# Side-chain swaps in a minibinder for a Coat F domain protein

The target was the Coat F domain-containing protein from Eubacteriales.

Target sequence: MTNINYVMDMTKSFLDGEINCMSYFLDFPYEVEKRYRKMVREDRDYADLILECLVEEGTDKFNELSDAQFKRLIKKQYKYIKDVASEGFL

Starting binder: QSGLSLGTRRKIRLRQRRKEREAAAKEIGGGMTELEYVERQIRLKREAFYRFKLAKPKHPRHDELKRALQ

Co-folded model of the target and the binder:
Amino acid sequence: MTNINYVMDMTKSFLDGEINCMSYFLDFPYEVEKRYRKMVREDRDYADLILECLVEEGTDKFNELSDAQFKRLIKKQYKYIKDVASEGFL
Amino acid sequence: QSGLSLGTRRKIRLRQRRKEREAAAKEIGGGMTELEYVERQIRLKREAFYRFKLAKPKHPRHDELKRALQ
Repeated sequence: MTNINYVMDMTKSFLDGEINCMSYFLDFPYEVEKRYRKMVREDRDYADLILECLVEEGTDKFNELSDAQFKRLIKKQYKYIKDVASEGFL
Repeated sequence: QSGLSLGTRRKIRLRQRRKEREAAAKEIGGGMTELEYVERQIRLKREAFYRFKLAKPKHPRHDELKRALQ
């Protein structure tokens, strides 16, 4: 499993209700930090899209939002990333 | 229709933001790469959260945060 797929699968698990909002907020940025170099080697544009949409415009907003608002935000960002990736980066 | 696709517009923005992070890393100095800058920024934000939020014993996840810092 690629590192990009790992963090995208973690986000899917969150959206499916298998991971709660606080756990996702704490764990997802940690996983991205630890995997970022490998993610960039796998696909730099995809890695940067994940960073910007799910960390910077995602989990970084956790403290400004209710749990319901946060989950809706992450769902929106996840769908957007999937749509962009389906057009191909490379 | 002459508009750029959703993905193409985002790719242009990604390249712009990447250059901004590269420039930020360069301003910090010490030969910091854009990769190191990204990792640093994520870590600093998490550490700031733990440091300030854990000081509040009634935080809903206080015990979990305390364990994570050990």

All structures and binding effects described here were predicted by computation rather than measured.

1. The first step combined R10L, R17K and E34W, which, according to the prediction, made the binder far worse at holding the target. Originally, binder R10 and R17 formed salt bridges with target E52 and E56, while binder E34 sat near the target's like-charged D48. The variant could not be placed reliably, and no single swap could be blamed. The starting design remained the baseline.

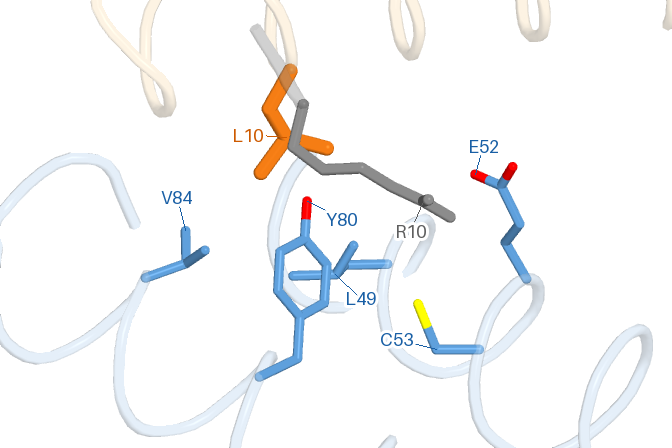
R10L beside target L49, E52, C53, Y80 and V84, with the old side chain gray, the new one orange and target residues blue. In every panel, a dashed line is a polar contact in that particular model; some don't hold up in repeat predictions, and the text doesn't count them.

2. For Y50I, predicted binding strength was higher than for the baseline. Both side chains rested against target L26 from the binder's second helix, so compact, nonpolar isoleucine may simply have fitted better. Elsewhere, binder F49 gained contact with target F62, and binder K11 a hydrogen bond to the backbone of target L90. Y50I was carried forward.

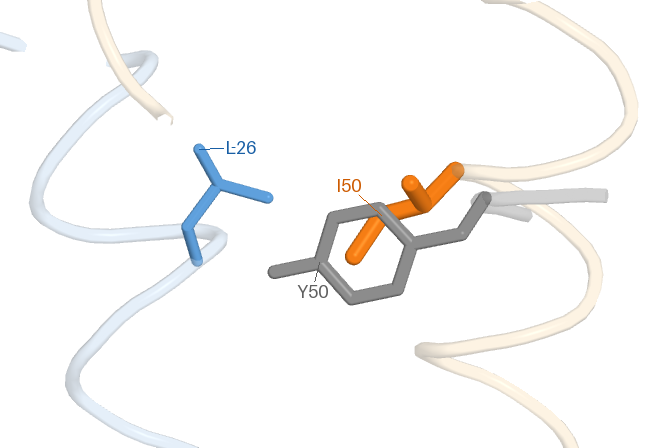
Y50I beside target L26.

3. The bottom line on R21P was much poorer predicted binding. From the first helix, binder R21 had paired with target D48 and E52 and leaned on L51. Proline has no charge and tends to disrupt helices, either of which could explain the loss, though no dependable complex emerged. The swap was dropped.

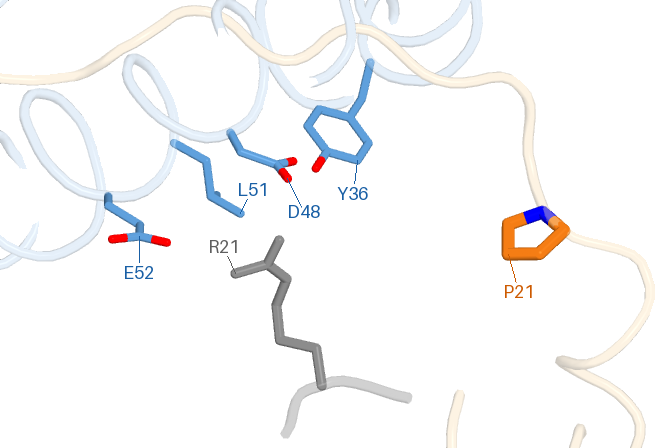
R21P laid onto the earlier design's pose, with target Y36, D48, L51 and E52.

4. After E39N, the binder showed a loss in computed affinity. In the second helix, binder E39 had touched target E33 and formed a salt bridge with R37. The shorter, neutral asparagine kept only the E33 contact, suggesting that the charge pairing mattered. Binder K11 also lost its bridge to target D45. The baseline stood.

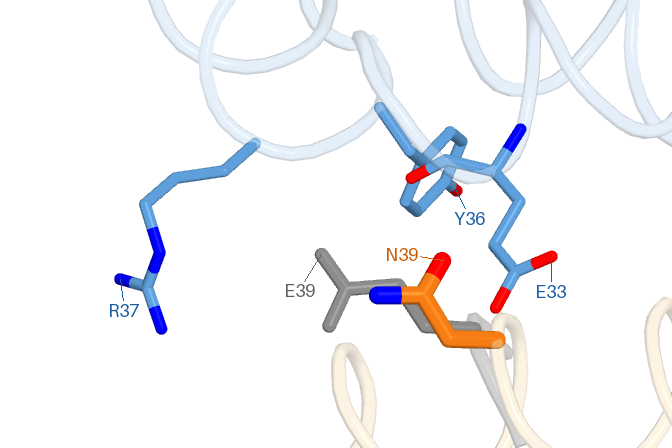
E39N beside target E33, Y36 and R37.

5. E39Y, at the same position, greatly weakened modelled binding and was discarded. Like asparagine, tyrosine lacks a negative charge to offer target R37, and its ring may also have crowded the site. With no trustworthy arrangement for the variant, that remained an inference.

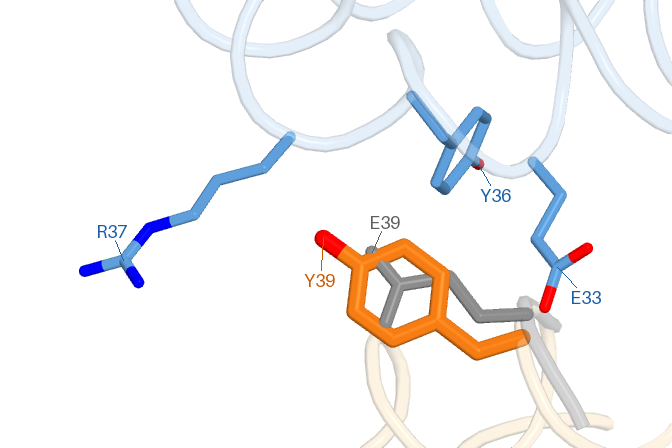
E39Y beside target E33, Y36 and R37.

6. With R46D, F49T and K53W, the binder ended up binding far worse in the prediction. Along its second helix, R46 had hydrogen-bonded to the backbone of target L26, F49 had nestled against target F25, F62 and N63, and K53 had hydrogen-bonded to target N63. Changing charge and bulk together probably disrupted this stretch, but the variant's placement was uncertain. None of the swaps was kept.

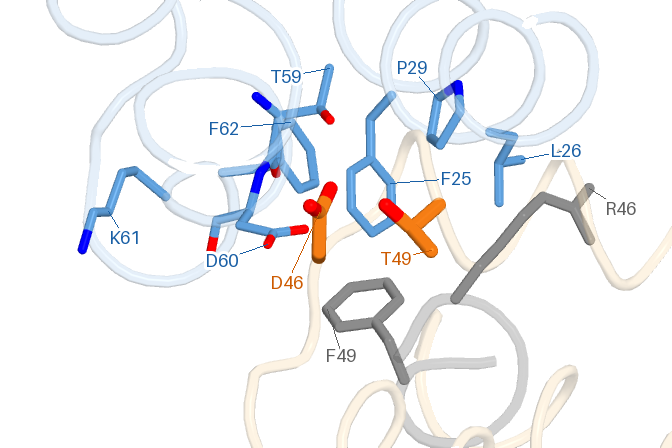
F49T and R46D laid onto the earlier design's pose, with target F25, L26, P29, T59, D60, K61 and F62.

7. E34W, E36L and K45R were predicted to make the binder far worse at holding the target. The tryptophan settled against target Y36, V40 and R44, and the arginine preserved a salt bridge to target D60. However, the leucine gave up the bridge to target R37, while binder R21 and R43 lost theirs to target D48 and E33. These losses may have outweighed the added packing and new bridges elsewhere. The baseline was unchanged.

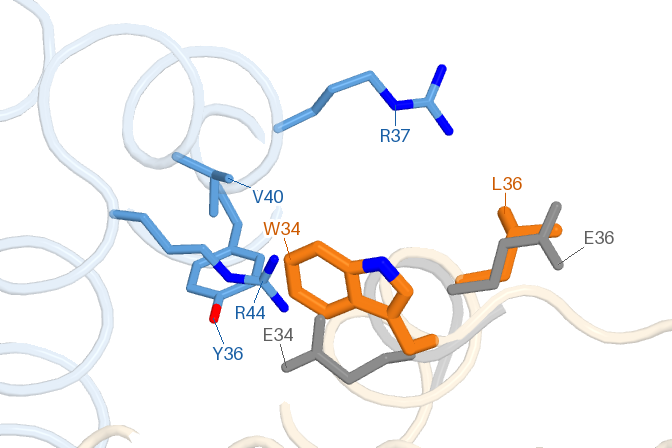
E34W and E36L beside target Y36, R37, V40 and R44.

8. Computed binding strength for L14F seemed level with the baseline. In the first helix, phenylalanine retained leucine's contacts with target D45, D48 and L49 and also reached E52. Binder R10 lost its salt bridge to that same E52, perhaps offsetting the extra contact. Leucine stayed.

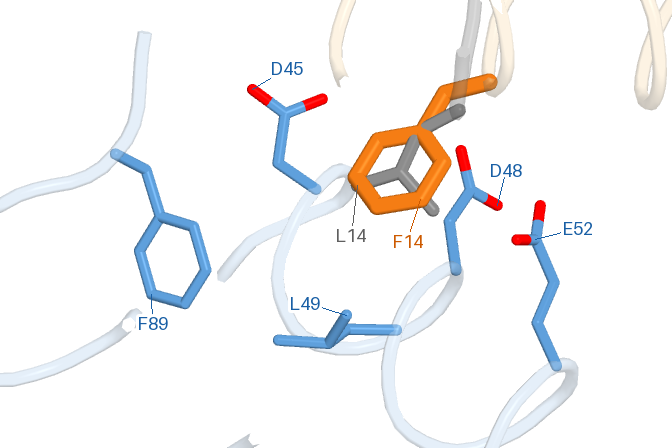
L14F beside target D45, D48, L49, E52 and F89.

9. For L14K, R46Y and R61H, the upshot was much poorer predicted binding, and the set was dropped. It put a charge where binder L14 had packed, and removed the arginines that engaged the backbone of target L26 and the side chain of target D67. Any of these could have hurt, and there was no reliable structure to distinguish them.

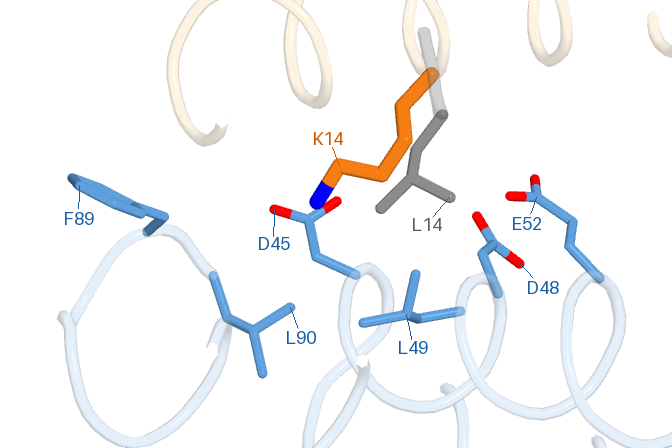
L14K beside target D45, D48, L49, E52, F89 and L90.

10. After R17K alone, predicted affinity roughly matched the baseline. Lysine kept the positive charge and the bridge to target E56, and picked up a bridge to target E52 as binder R10 lost it. The swap was not adopted, but it suggested that R10L, E34W or the combination had caused the drop in step 1.

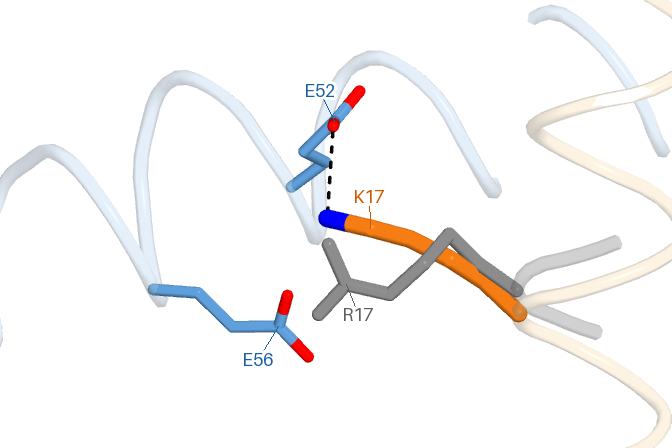
R17K beside target E52 and E56.

11. F49I, in the binder's second helix, strengthened modelled binding and joined the baseline. Isoleucine stayed against target F25 and N63 and traded F62 for D60. Binder I42 gained contacts with target V32 and V55, and binder R46 with target P29. The smaller side chain may have let the helix sit more snugly, despite lost salt bridges to target D60 and D67.

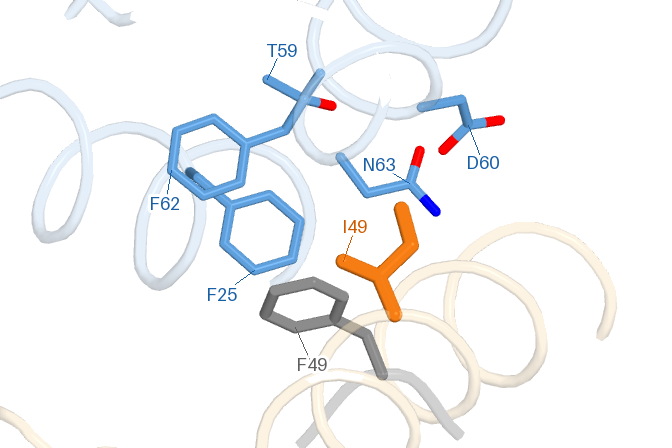
F49I beside target F25, T59, D60, F62 and N63.

12. As for L6F, R21G and L35R, the binder was expected to bind far worse, so the baseline held. Binder L6 had touched target E87, and binder L35 had lain against target Y36 and V40, a poor setting for a charge. Glycine, like proline earlier, removed the salt-bridging side chain of binder R21 and could have destabilized the helix. No convincing complex was available to separate these effects.

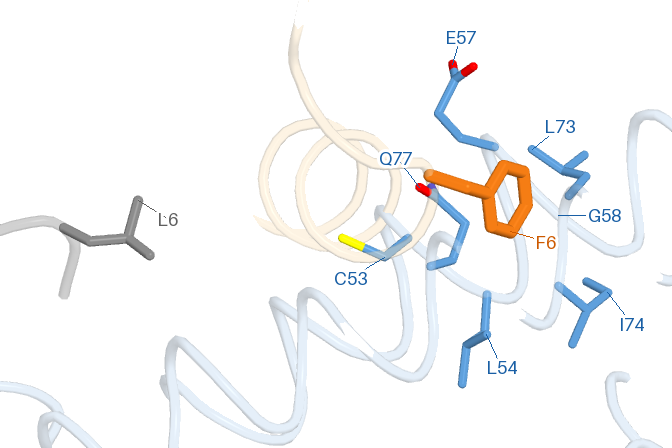
L6F laid onto the earlier design's pose, with target C53, L54, E57, G58, L73, I74 and Q77.

13. K11I, F52Q and R61K, according to the prediction, made the binder better at holding the target. Glutamine hydrogen-bonded to target N63, which phenylalanine had only grazed. Isoleucine touched target D45 and F89 without the former polar bonds, and the new lysine stayed against target M22 but lost arginine's hydrogen bonds to N20 and S23. Glutamine plausibly helped, though its effect was not isolated. All three were carried forward.

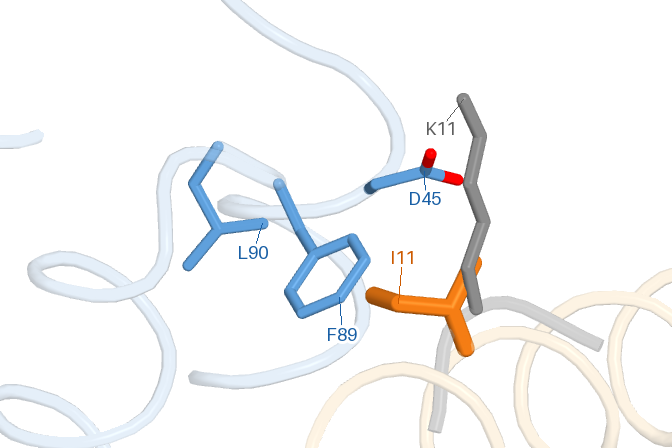
K11I beside target D45, F89 and L90.

14. Predicted binding strength for R10V seemed level with the baseline. Arginine had touched target L49 and Y80 and paired with E52, whereas valine touched only V84. That salt bridge therefore appeared dispensable here, as steps 8 and 10 had also suggested. Arginine stayed.

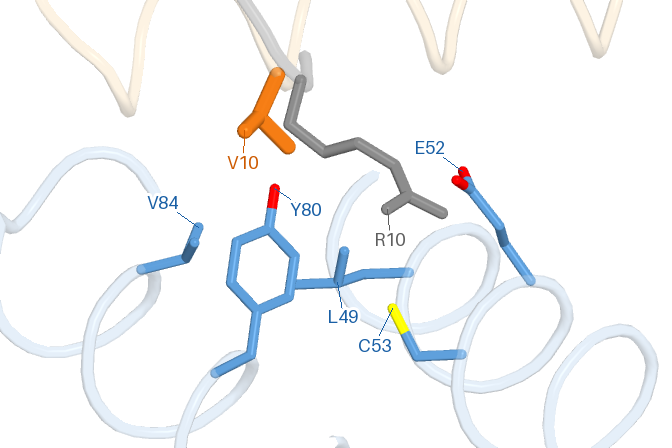
R10V beside target L49, E52, C53, Y80 and V84.

15. The verdict on E36D was essentially unchanged computed binding. Binder E36 now only brushed target R37, and aspartate restored a salt bridge there. Competition from water often makes such pairs worth little, but the contacts alone did not explain the lack of gain. The swap was not kept.

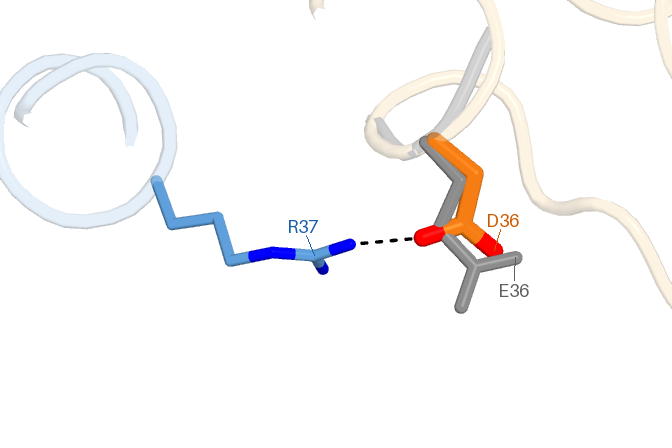
E36D beside target R37.

16. After I11K, R15E and K53I, the binder showed a gain in predicted affinity and became the baseline. Restored binder K11 took over the bridge to target D45 from position 15, where glutamate made no lasting contact. Binder I53 lay against target F62 and N63, giving up lysine's hydrogen bond to N63 and contact with M22. A nonpolar side chain may have suited that aromatic neighbor, but the credit belonged to the set.

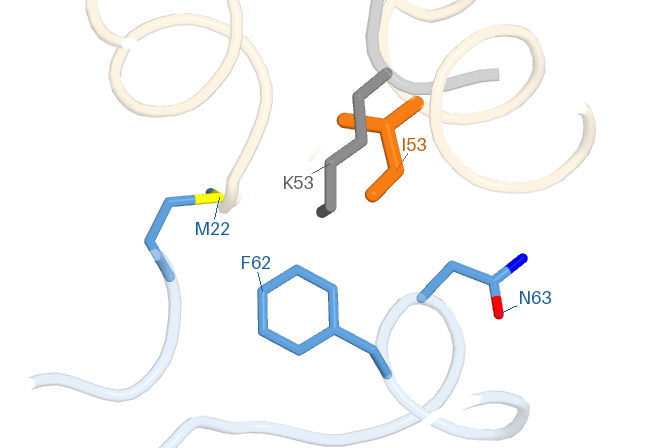
K53I beside target M22, F62 and N63.

17. R10K, I49E and K61Q together weakened modelled binding and were dropped. Binder position 10 traded target Y80 and V84 for contact with L49 and a bridge to E52. The glutamate brought a charge against target F25 and lost contact with acidic D60, while the glutamine gave up bonds to target D67 and the backbone of target L65. The latter two swaps looked the likelier causes, though neither was tried alone.

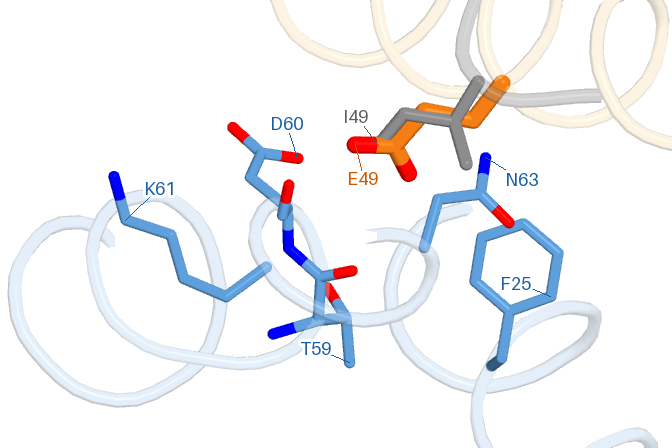
I49E beside target F25, T59, D60, K61 and N63.

The best design came from step 16 and was predicted to bind far better than the start. It carried R15E, F49I, Y50I, F52Q, K53I and R61K.

Final binder: QSGLSLGTRRKIRLEQRRKEREAAAKEIGGGMTELEYVERQIRLKREAIIRQILAKPKHPKHDELKRALQ

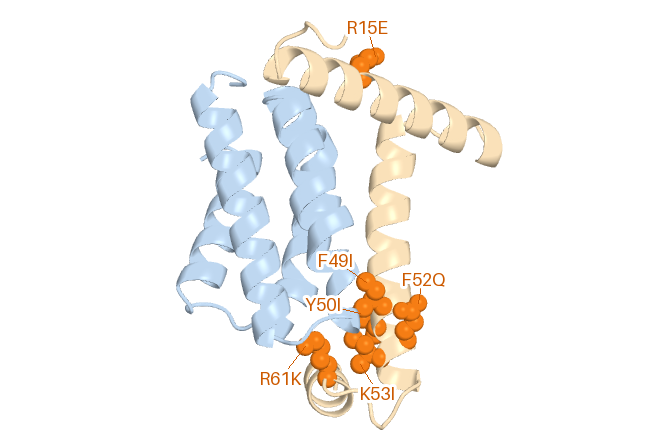
The whole final complex, with the target pale blue, the binder pale orange and side chains that differ from the start as orange spheres.

Overall, the predictions favored a positively charged first helix facing the target's acidic D45, D48, E52 and E56. Binder K11, R13, R17, R18 and R21 supplied the salt bridges, with L14 packed among them. Lysine at 17, phenylalanine at 14 and valine at 10 were each tolerated.

On the second helix, they favored nonpolar side chains along the contact face. Binder L35, V38 and I42 covered the surface around target Y36 and L51, while I49, I50 and I53 met the patch around target F25, L26 and F62. Isoleucine in place of aromatics at 49 and 50 had the clearest support, since each swap helped alone. Around this core, binder E39 paired with target R37, R43 with target E33, and R46 with the backbone of target L26. Binder Q52 near target N63 and binder K61 near target D67 also fitted, though, like I53, they arrived in groups.

The predictions argued against proline at binder position 21 and against replacing the acid at 39 with asparagine or tyrosine. Combined swaps also cautioned, less directly, against glycine at 21, tryptophan at 34, a charge at 35 or 49, and losing the arginine at 46.